Nanobody variants against a trafficking protein particle complex subunit

The starting design is a 118-residue nanobody set against a mostly helical face of its target, an animal trafficking protein particle complex subunit. Every structure and change in binding described here is a computer prediction, untested in the lab.

Target: MAVCVSVIGKENSPLYVWVGSGREELHLHYLAHTGLDVIQEKITSVTKTPGDTRDLYLGLLYATEEYKVFGYTTNTRIKFVIITDAANTTLRDNEIRMMFRRLHSLYTNVVCNPFYIPGHQISSREFDKGVAALVAGN

Starting nanobody: ELQLVESGGGLVQAGGSLTVSCAASGRTSGIRTMGWSRQAPGKERELVAVIYGDGSTEYADTVKGRFTISRDNAKNTLYLQMNSLKPEDTAMYYCAALWIGNGVYEYWGQGTQVTVSG

Predicted complex (target, then binder):
């Protein structure tokens, strides 16, 4: 199951972090931030693959004994990270892709709100509900 | 191969201060993020402080305001300054590093014991 969902801004500041109930927040923040370092390495490789917009999904960035860390980047350099339990076999690669596409749609709705200031933390009840539905397995 | 060795642990009175350090050796050029975890008897290991590759830091709520993580990149040494120590801070303190190269690898030290009495 997904245990962490993160939205990271252009300047690598966290815009939103969700951590599953009963999980150690600092540890998951640590894993997500390290995932950001891996995303930056992969961005140069993805931009060399012309014509494939679905390559915004970066796939598995890395794994530890407990967790798998997945990445995604938008064309505006916003990054998404989703972390799952390493033992979880129910979320296949295609389902992780679908989760990122949902998250991207949720983020797009936030930035279309004229009262949202880009680069600031996301504080939206609609976004919160969207993330809750996403991690529940929609 | 990366090695992490902690030192500086010991016995300290409640309210006191102590600095533990972690010396990294070997393949240190791939280190990005480092942190301190602790494990008290009968409890799960808990990450208490992190310093990221960009120099930013983050702390667990239980130690925020009392502990300070820092790193000297020239010496490949990580520090944890612990102030206003409480008996609840008694634990084995472990250094951790995430090494990034053609993969991501997690390394741990053997730990240094901190005991807070009173």
């Amino acid at each position: 199951m997904a245990v962490c969902v993160s939205v990271i801004g252009k300047e690598n500041s966290p815009l939103y972090v969700w951590v599953g109930s009963g999980r150690e927040e600092l540890h998951l923040h640590y894993l997500a931030h390290t995932g950001l370092d891996v995303i930056q390495e992969k961005i140069t490789s993805v931009t060399k693959t012309p014509g494939d917009t679905r390559d915004l999904y970066l796939g598995l960035l890395y794994a530890t004994e407990e967790y798998k860390v997945f990445g995604y980047t938008t064309n505006t350099r916003i990054k998404f990270v989703i972390i799952t339990d390493a033992a979880n076999t129910t979320l296949r690669d295609n389902e992780i892709r679908m989760m990122f596409r949902r998250l991207h749609s949720l983020y797009t709705n936030v930035v279309c709100n004229p009262f949202y200031i880009p680069g600031h933390q996301i504080s939206s009840r609609e976004f919160d509900k969207g993330v809750a539905a996403l991690v529940a397995g929609n | 191969e990366l090695q992490l060795v902690e030192s500086g642990g010991g016995l300290v009175q409640a309210g006191g201060s102590l600095t533990v350090s972690c010396a990294a050796s070997g393949r240190t050029s791939g280190i990005r993020t480092m942190g301190w975890s602790r494990q008290a008897p009968g409890k799960e290991r808990e990450l208490v402080a992190v310093i990221y590759g960009d120099g930013s830091t983050e702390y667990a709520d239980t130690v925020k305001g009392r502990f300070t993580i820092s790193r000297d990149n020239a010496k490949n040494t990580l520090y944890l300054q612990m102030n206003s120590l409480k008996p609840e801070d008694t634990a084995m303190y472990y250094c951790a590093a995430l090494w990034i190269g053609n993969g991501v690898y997690e390394y741990w030290g053997q730990g240094t014991q901190v005991t807070v009495s009173g």

Residues are numbered sequentially along each chain, without an antibody scheme. The binder's Thr33, Leu47, Val50, Tyr52 and Leu98 gather around target Tyr30. Binder Glu58 hydrogen-bonds to target His29, while binder Ile100 and Val104 meet target Asp37 and Tyr62, respectively. Each variant is made from, and compared with, the best design so far, called the template.

1. Does Leu98 to Phe, in CDR3, help, hurt or do nothing? Result: It helps predicted binding. Leucine touches target Tyr30 and Thr34; phenylalanine keeps both and reaches Leu31, Tyr62 and Thr64. Binder Arg32 also meets target Asp37, while binder Tyr52 leaves target Tyr30. The flat ring may fit this partly aromatic patch better than branched leucine. This variant becomes the template.

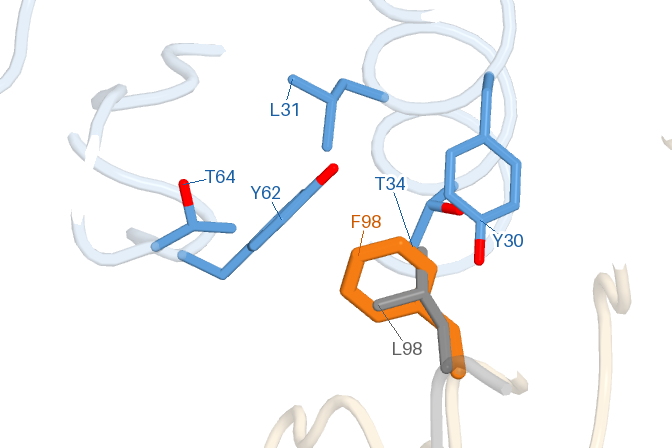
Leu98 to Phe, with the old side chain gray, the new one orange, and target Tyr30, Leu31, Thr34, Tyr62 and Thr64 blue. Throughout, dashed lines are the polar contacts of just the one model drawn; some don't hold up in repeat predictions, and the text doesn't count them.

2. Does the Phe98 to Tyr variant outperform the template? Result: No, it is predicted to underperform. The ring still meets target Tyr30, Leu31 and Thr34 but loses Tyr62 and Thr64, perhaps shifting to accommodate its hydroxyl.

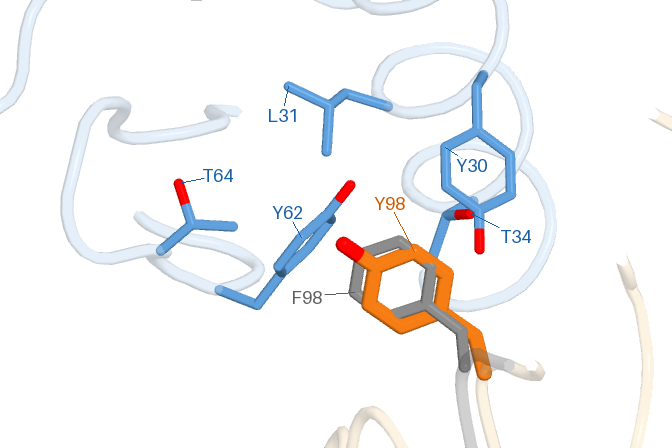
Phe98 to Tyr among target Tyr30, Leu31, Thr34, Tyr62 and Thr64.

3. Where does Val50 to Lys, in CDR2, belong: stronger binder, weaker binder or no change? Result: A far weaker binder, as modelled. Valine rests against target Leu26 and Tyr30, where a long, charged side chain is probably hard to bury. The variant cannot be placed reliably, so its contacts are unknown.

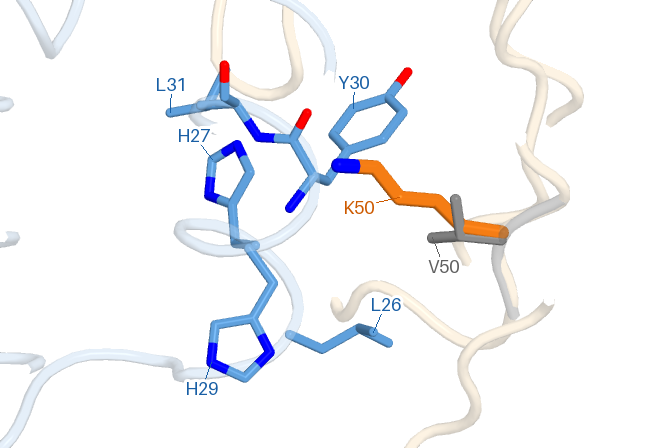
Val50 to Lys, laid onto the template's pose near target Leu26 and Tyr30.

4. Would Tyr52 to Ser, in CDR2, mature affinity? Result: No, predicted affinity erodes sharply. Both residues touch target His33, but little serine presumably cannot replace a broad ring lying against histidine.

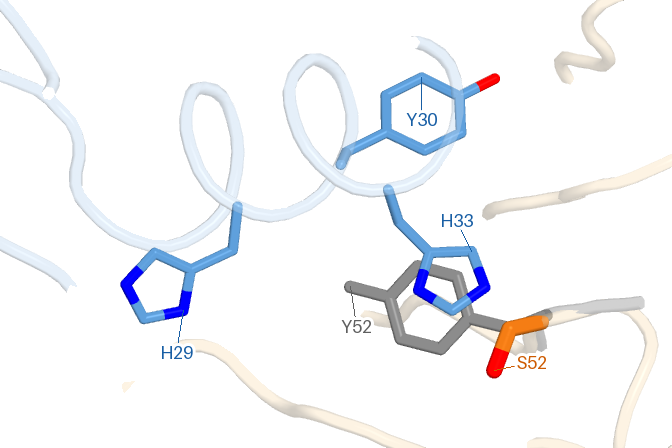
Tyr52 to Ser beside target His29, Tyr30 and His33.

5. Is Val104 to Ile, in CDR3, harmful or helpful? Result: Harmful, the prediction suggests. Isoleucine keeps target Tyr62 and adds Val38, and hydrogen bonds appear elsewhere. However, binder Phe98 loses target Tyr30 and Leu31, and binder Leu47 loses target His27. The extra bulk may unsettle the central packing.

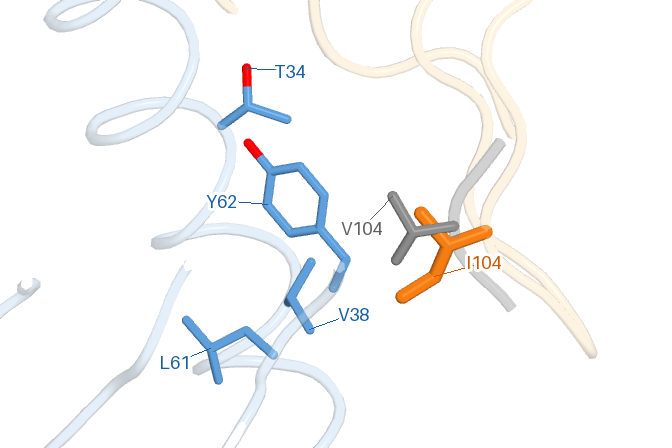
Val104 to Ile near target Thr34, Val38, Leu61 and Tyr62.

6. Would Tyr52 to His tighten or loosen the grip? Result: It greatly loosens the modelled grip. Contact with target His33 persists, which suggests that a smaller, more polar ring is no substitute for tyrosine.

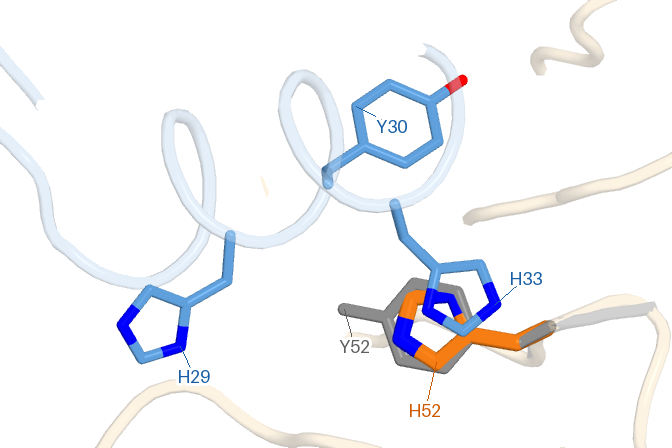
Tyr52 to His beside target His29, Tyr30 and His33.

7. How does Tyr52 to Leu rate: helpful, hurtful or neutral? Result: It hurts predicted binding badly. Leucine still touches target His33, but binder Glu58 no longer nestles against target His29. Hydrophobicity alone seems insufficient at position 52.

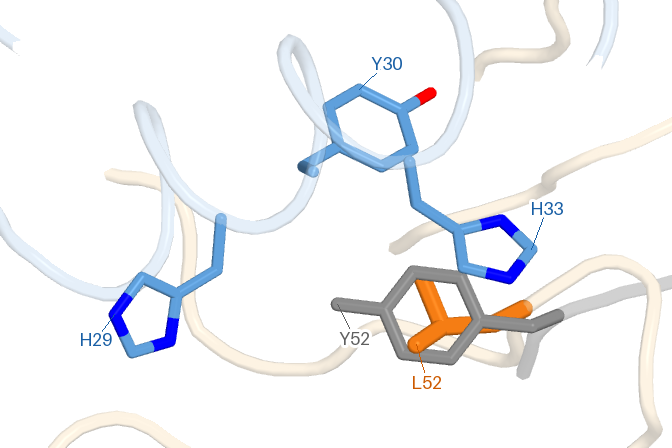
Tyr52 to Leu beside target His29, Tyr30 and His33.

8. Is it fair to say that Tyr59 to Thr, in CDR2, beats the template? Result: No, computed performance is about on par. Either residue only grazes target Leu26, so little seems at stake. The template keeps tyrosine.

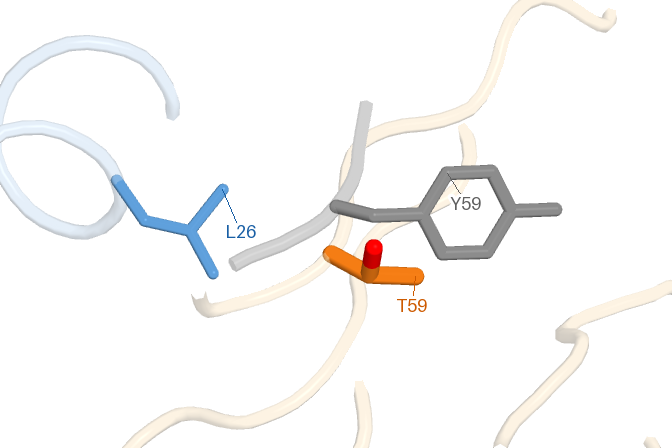
Tyr59 to Thr near target Leu26.

9. Does Val104 to Met make a stronger, weaker or unchanged binder? Result: A much weaker one, by prediction. Methionine keeps target Tyr62 and adds Val38, while binder Thr33 and Asp54 gain hydrogen bonds to the target. Yet binder Phe98 and Leu47 lose the same contacts as with isoleucine, again suggesting that extra bulk here disturbs the centre.

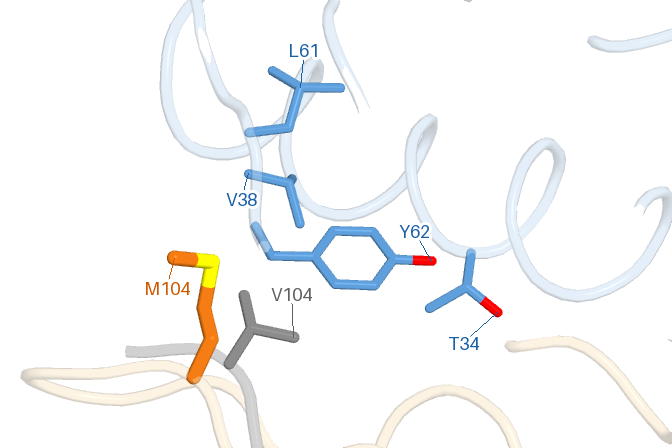
Val104 to Met near target Thr34, Val38, Leu61 and Tyr62.

10. Does Phe98 to Ser count as affinity maturation? Result: No, expected affinity stays roughly flat. Serine retains only target Tyr30, and binder Leu47 and Val50 lose some packing. A new hydrogen bond from binder Glu106 to target Tyr30 may compensate, though the contacts do not fully explain the tie. Phe98 stays.

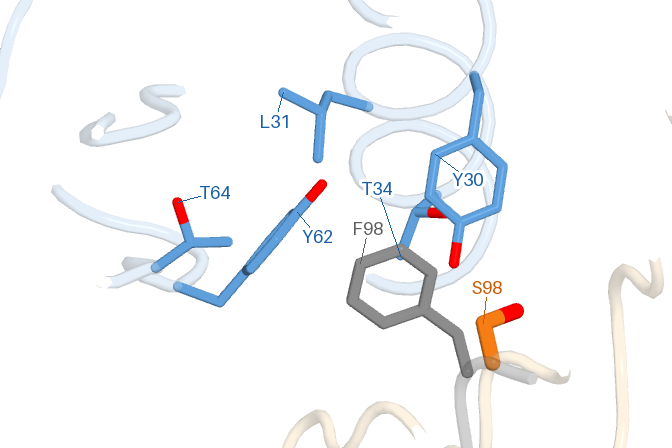
Phe98 to Ser among target Tyr30, Leu31, Thr34, Tyr62 and Thr64.

11. Is Thr33 to Asn, in CDR1, harmful or helpful? Result: Helpful, the prediction suggests. Like threonine, asparagine lies against target Tyr30, but it also hydrogen-bonds to target Thr34 and Asp37. Its amide reaches farther and can both donate and accept, which probably suits this polar stretch of helix. Binder Tyr52 regains target Tyr30, while binder Arg32 slips off target Asp37. Asn33 joins Phe98 in the template.

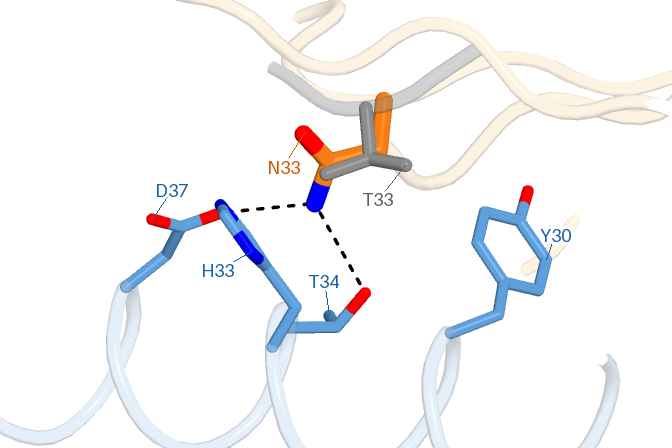
Thr33 to Asn facing target Tyr30, His33, Thr34 and Asp37.

12. Does the grip tighten or loosen with Tyr52 to Trp? Result: It is predicted to loosen greatly. Both rings touch target Tyr30 and His33, so the contacts offer no explanation. With smaller replacements also faring poorly, tyrosine's particular shape or hydroxyl placement may matter.

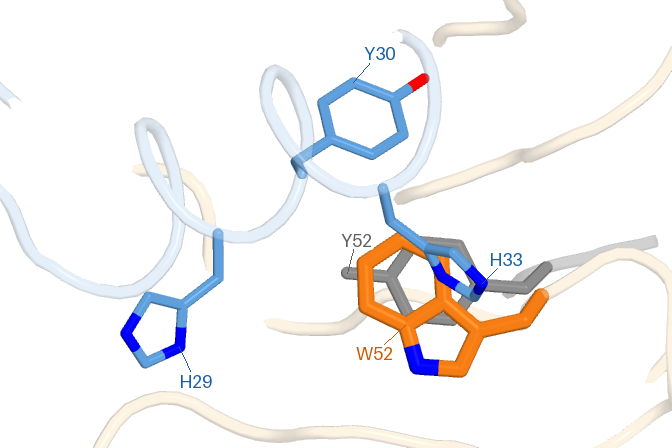
Tyr52 to Trp beside target His29, Tyr30 and His33.

13. Does Gly35 to Val, in CDR1, help, hurt or do nothing? Result: It helps computed binding. Glycine scarcely reaches target Tyr30, whereas valine presses against it, plausibly filling a gap with nonpolar surface. Binder Arg32 regains target Asp37, and binder Ile100 adds target Val38 and Glu41. Val35 is carried into the template.

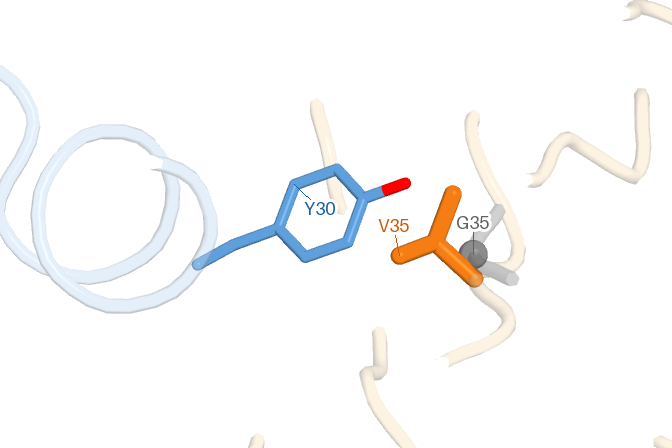
Gly35 to Val next to target Tyr30.

14. Does the Phe98 to Arg variant outperform the template? Result: No, it is predicted to fall far short. Phenylalanine sits among target Tyr30, Leu31, Thr34, Tyr62 and Thr64, while the arginine variant yields no trustworthy arrangement to inspect. A bulky positive side chain probably suits this uncharged patch poorly.

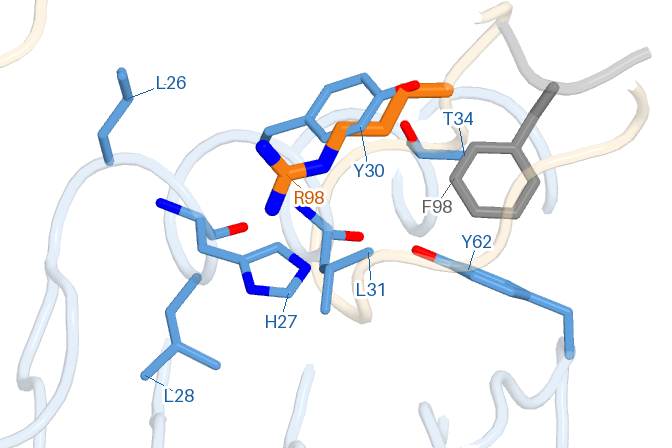
Phe98 to Arg, laid onto the template's pose near target Tyr30, Leu31, Thr34 and Tyr62.

15. Which bin takes Glu58 to Ile, in CDR2: stronger, weaker or unchanged? Result: Weaker, as modelled. Isoleucine keeps target Leu26 but gives up both packing and hydrogen bonding with His29, and binder Asn33 loses target Tyr30. The missing polar partner for histidine is a likely cost.

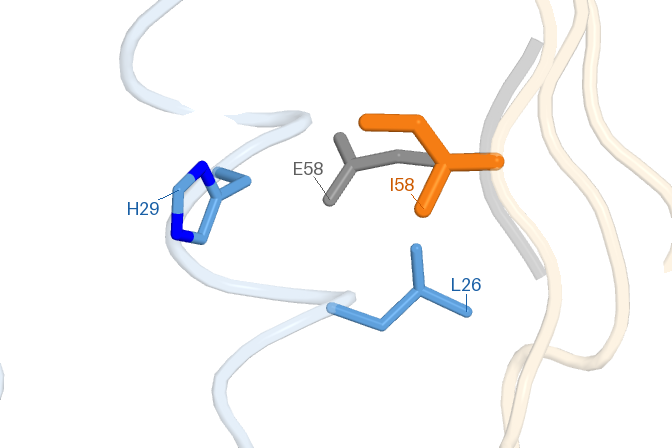
Glu58 to Ile near target Leu26 and His29.

16. Would Ala97 to Asn, in CDR3, mature affinity? Result: No, computed affinity drops steeply. Both residues merely brush target Tyr30, but the salt bridge from binder Arg32 to target Glu41 disappears. The effect looks indirect, perhaps a disturbance at the base of the loop.

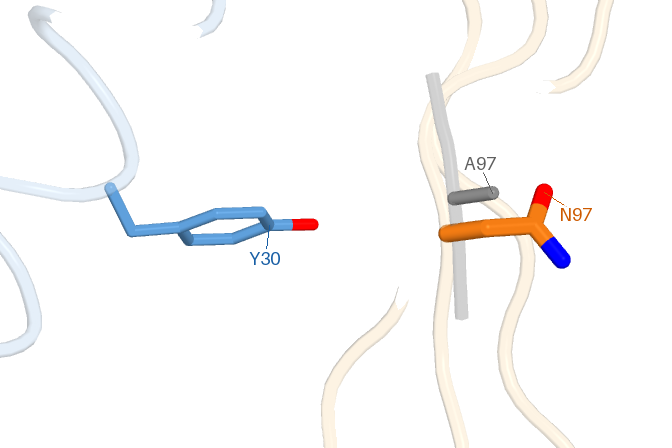
Ala97 to Asn near target Tyr30.

17. Is Gly101 to Lys, in CDR3, harmful or helpful? Result: Apparently harmful to predicted binding. Glycine skims target Glu41; lysine, despite its complementary charge, finds no lasting partner, and binder Ile100 loses that glutamate. The loop may need glycine's backbone freedom.

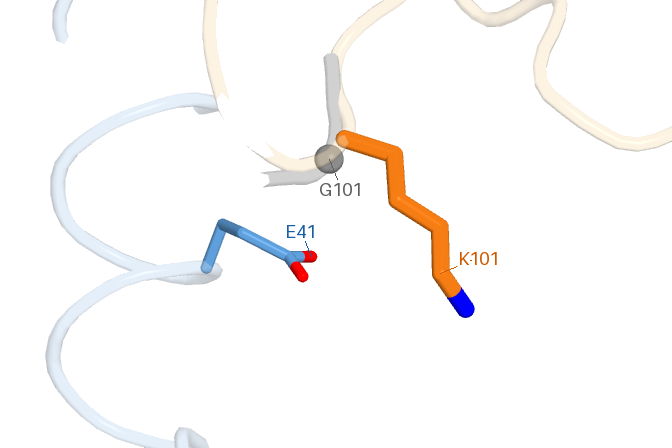
Gly101 to Lys near target Glu41.

The best design combines Leu98 to Phe, Thr33 to Asn and Gly35 to Val. It is predicted to bind far better than the start, with a confidently modelled interface.

Final nanobody: ELQLVESGGGLVQAGGSLTVSCAASGRTSGIRNMVWSRQAPGKERELVAVIYGDGSTEYADTVKGRFTISRDNAKNTLYLQMNSLKPEDTAMYYCAAFWIGNGVYEYWGQGTQVTVSG

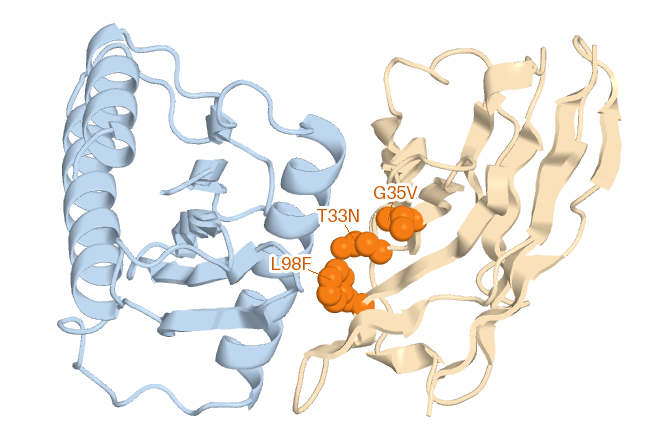
The final complex, with the target pale blue, the binder pale orange and side chains that differ from the start as orange spheres.

So what does this target want? The predictions favor close, uncharged packing around target Tyr30, supplied by binder Val35, Leu47, Val50 and Phe98, although serine roughly ties at 98. They favor polar partners along the same helix: binder Asn33 for target Thr34 and Asp37, and binder Glu58 for target His29. Binder Arg32 and Ile100, never varied, extend the interface to target Glu41. Among the residues tried, tyrosine is strongly preferred at binder position 52, against target His33, and valine is preferred at 104, against target Tyr62. On the binder, the predictions argue against positive charge at 50 or 98, tyrosine at 98, and larger side chains at 97, 101 or 104, even where the extra bulk adds a contact.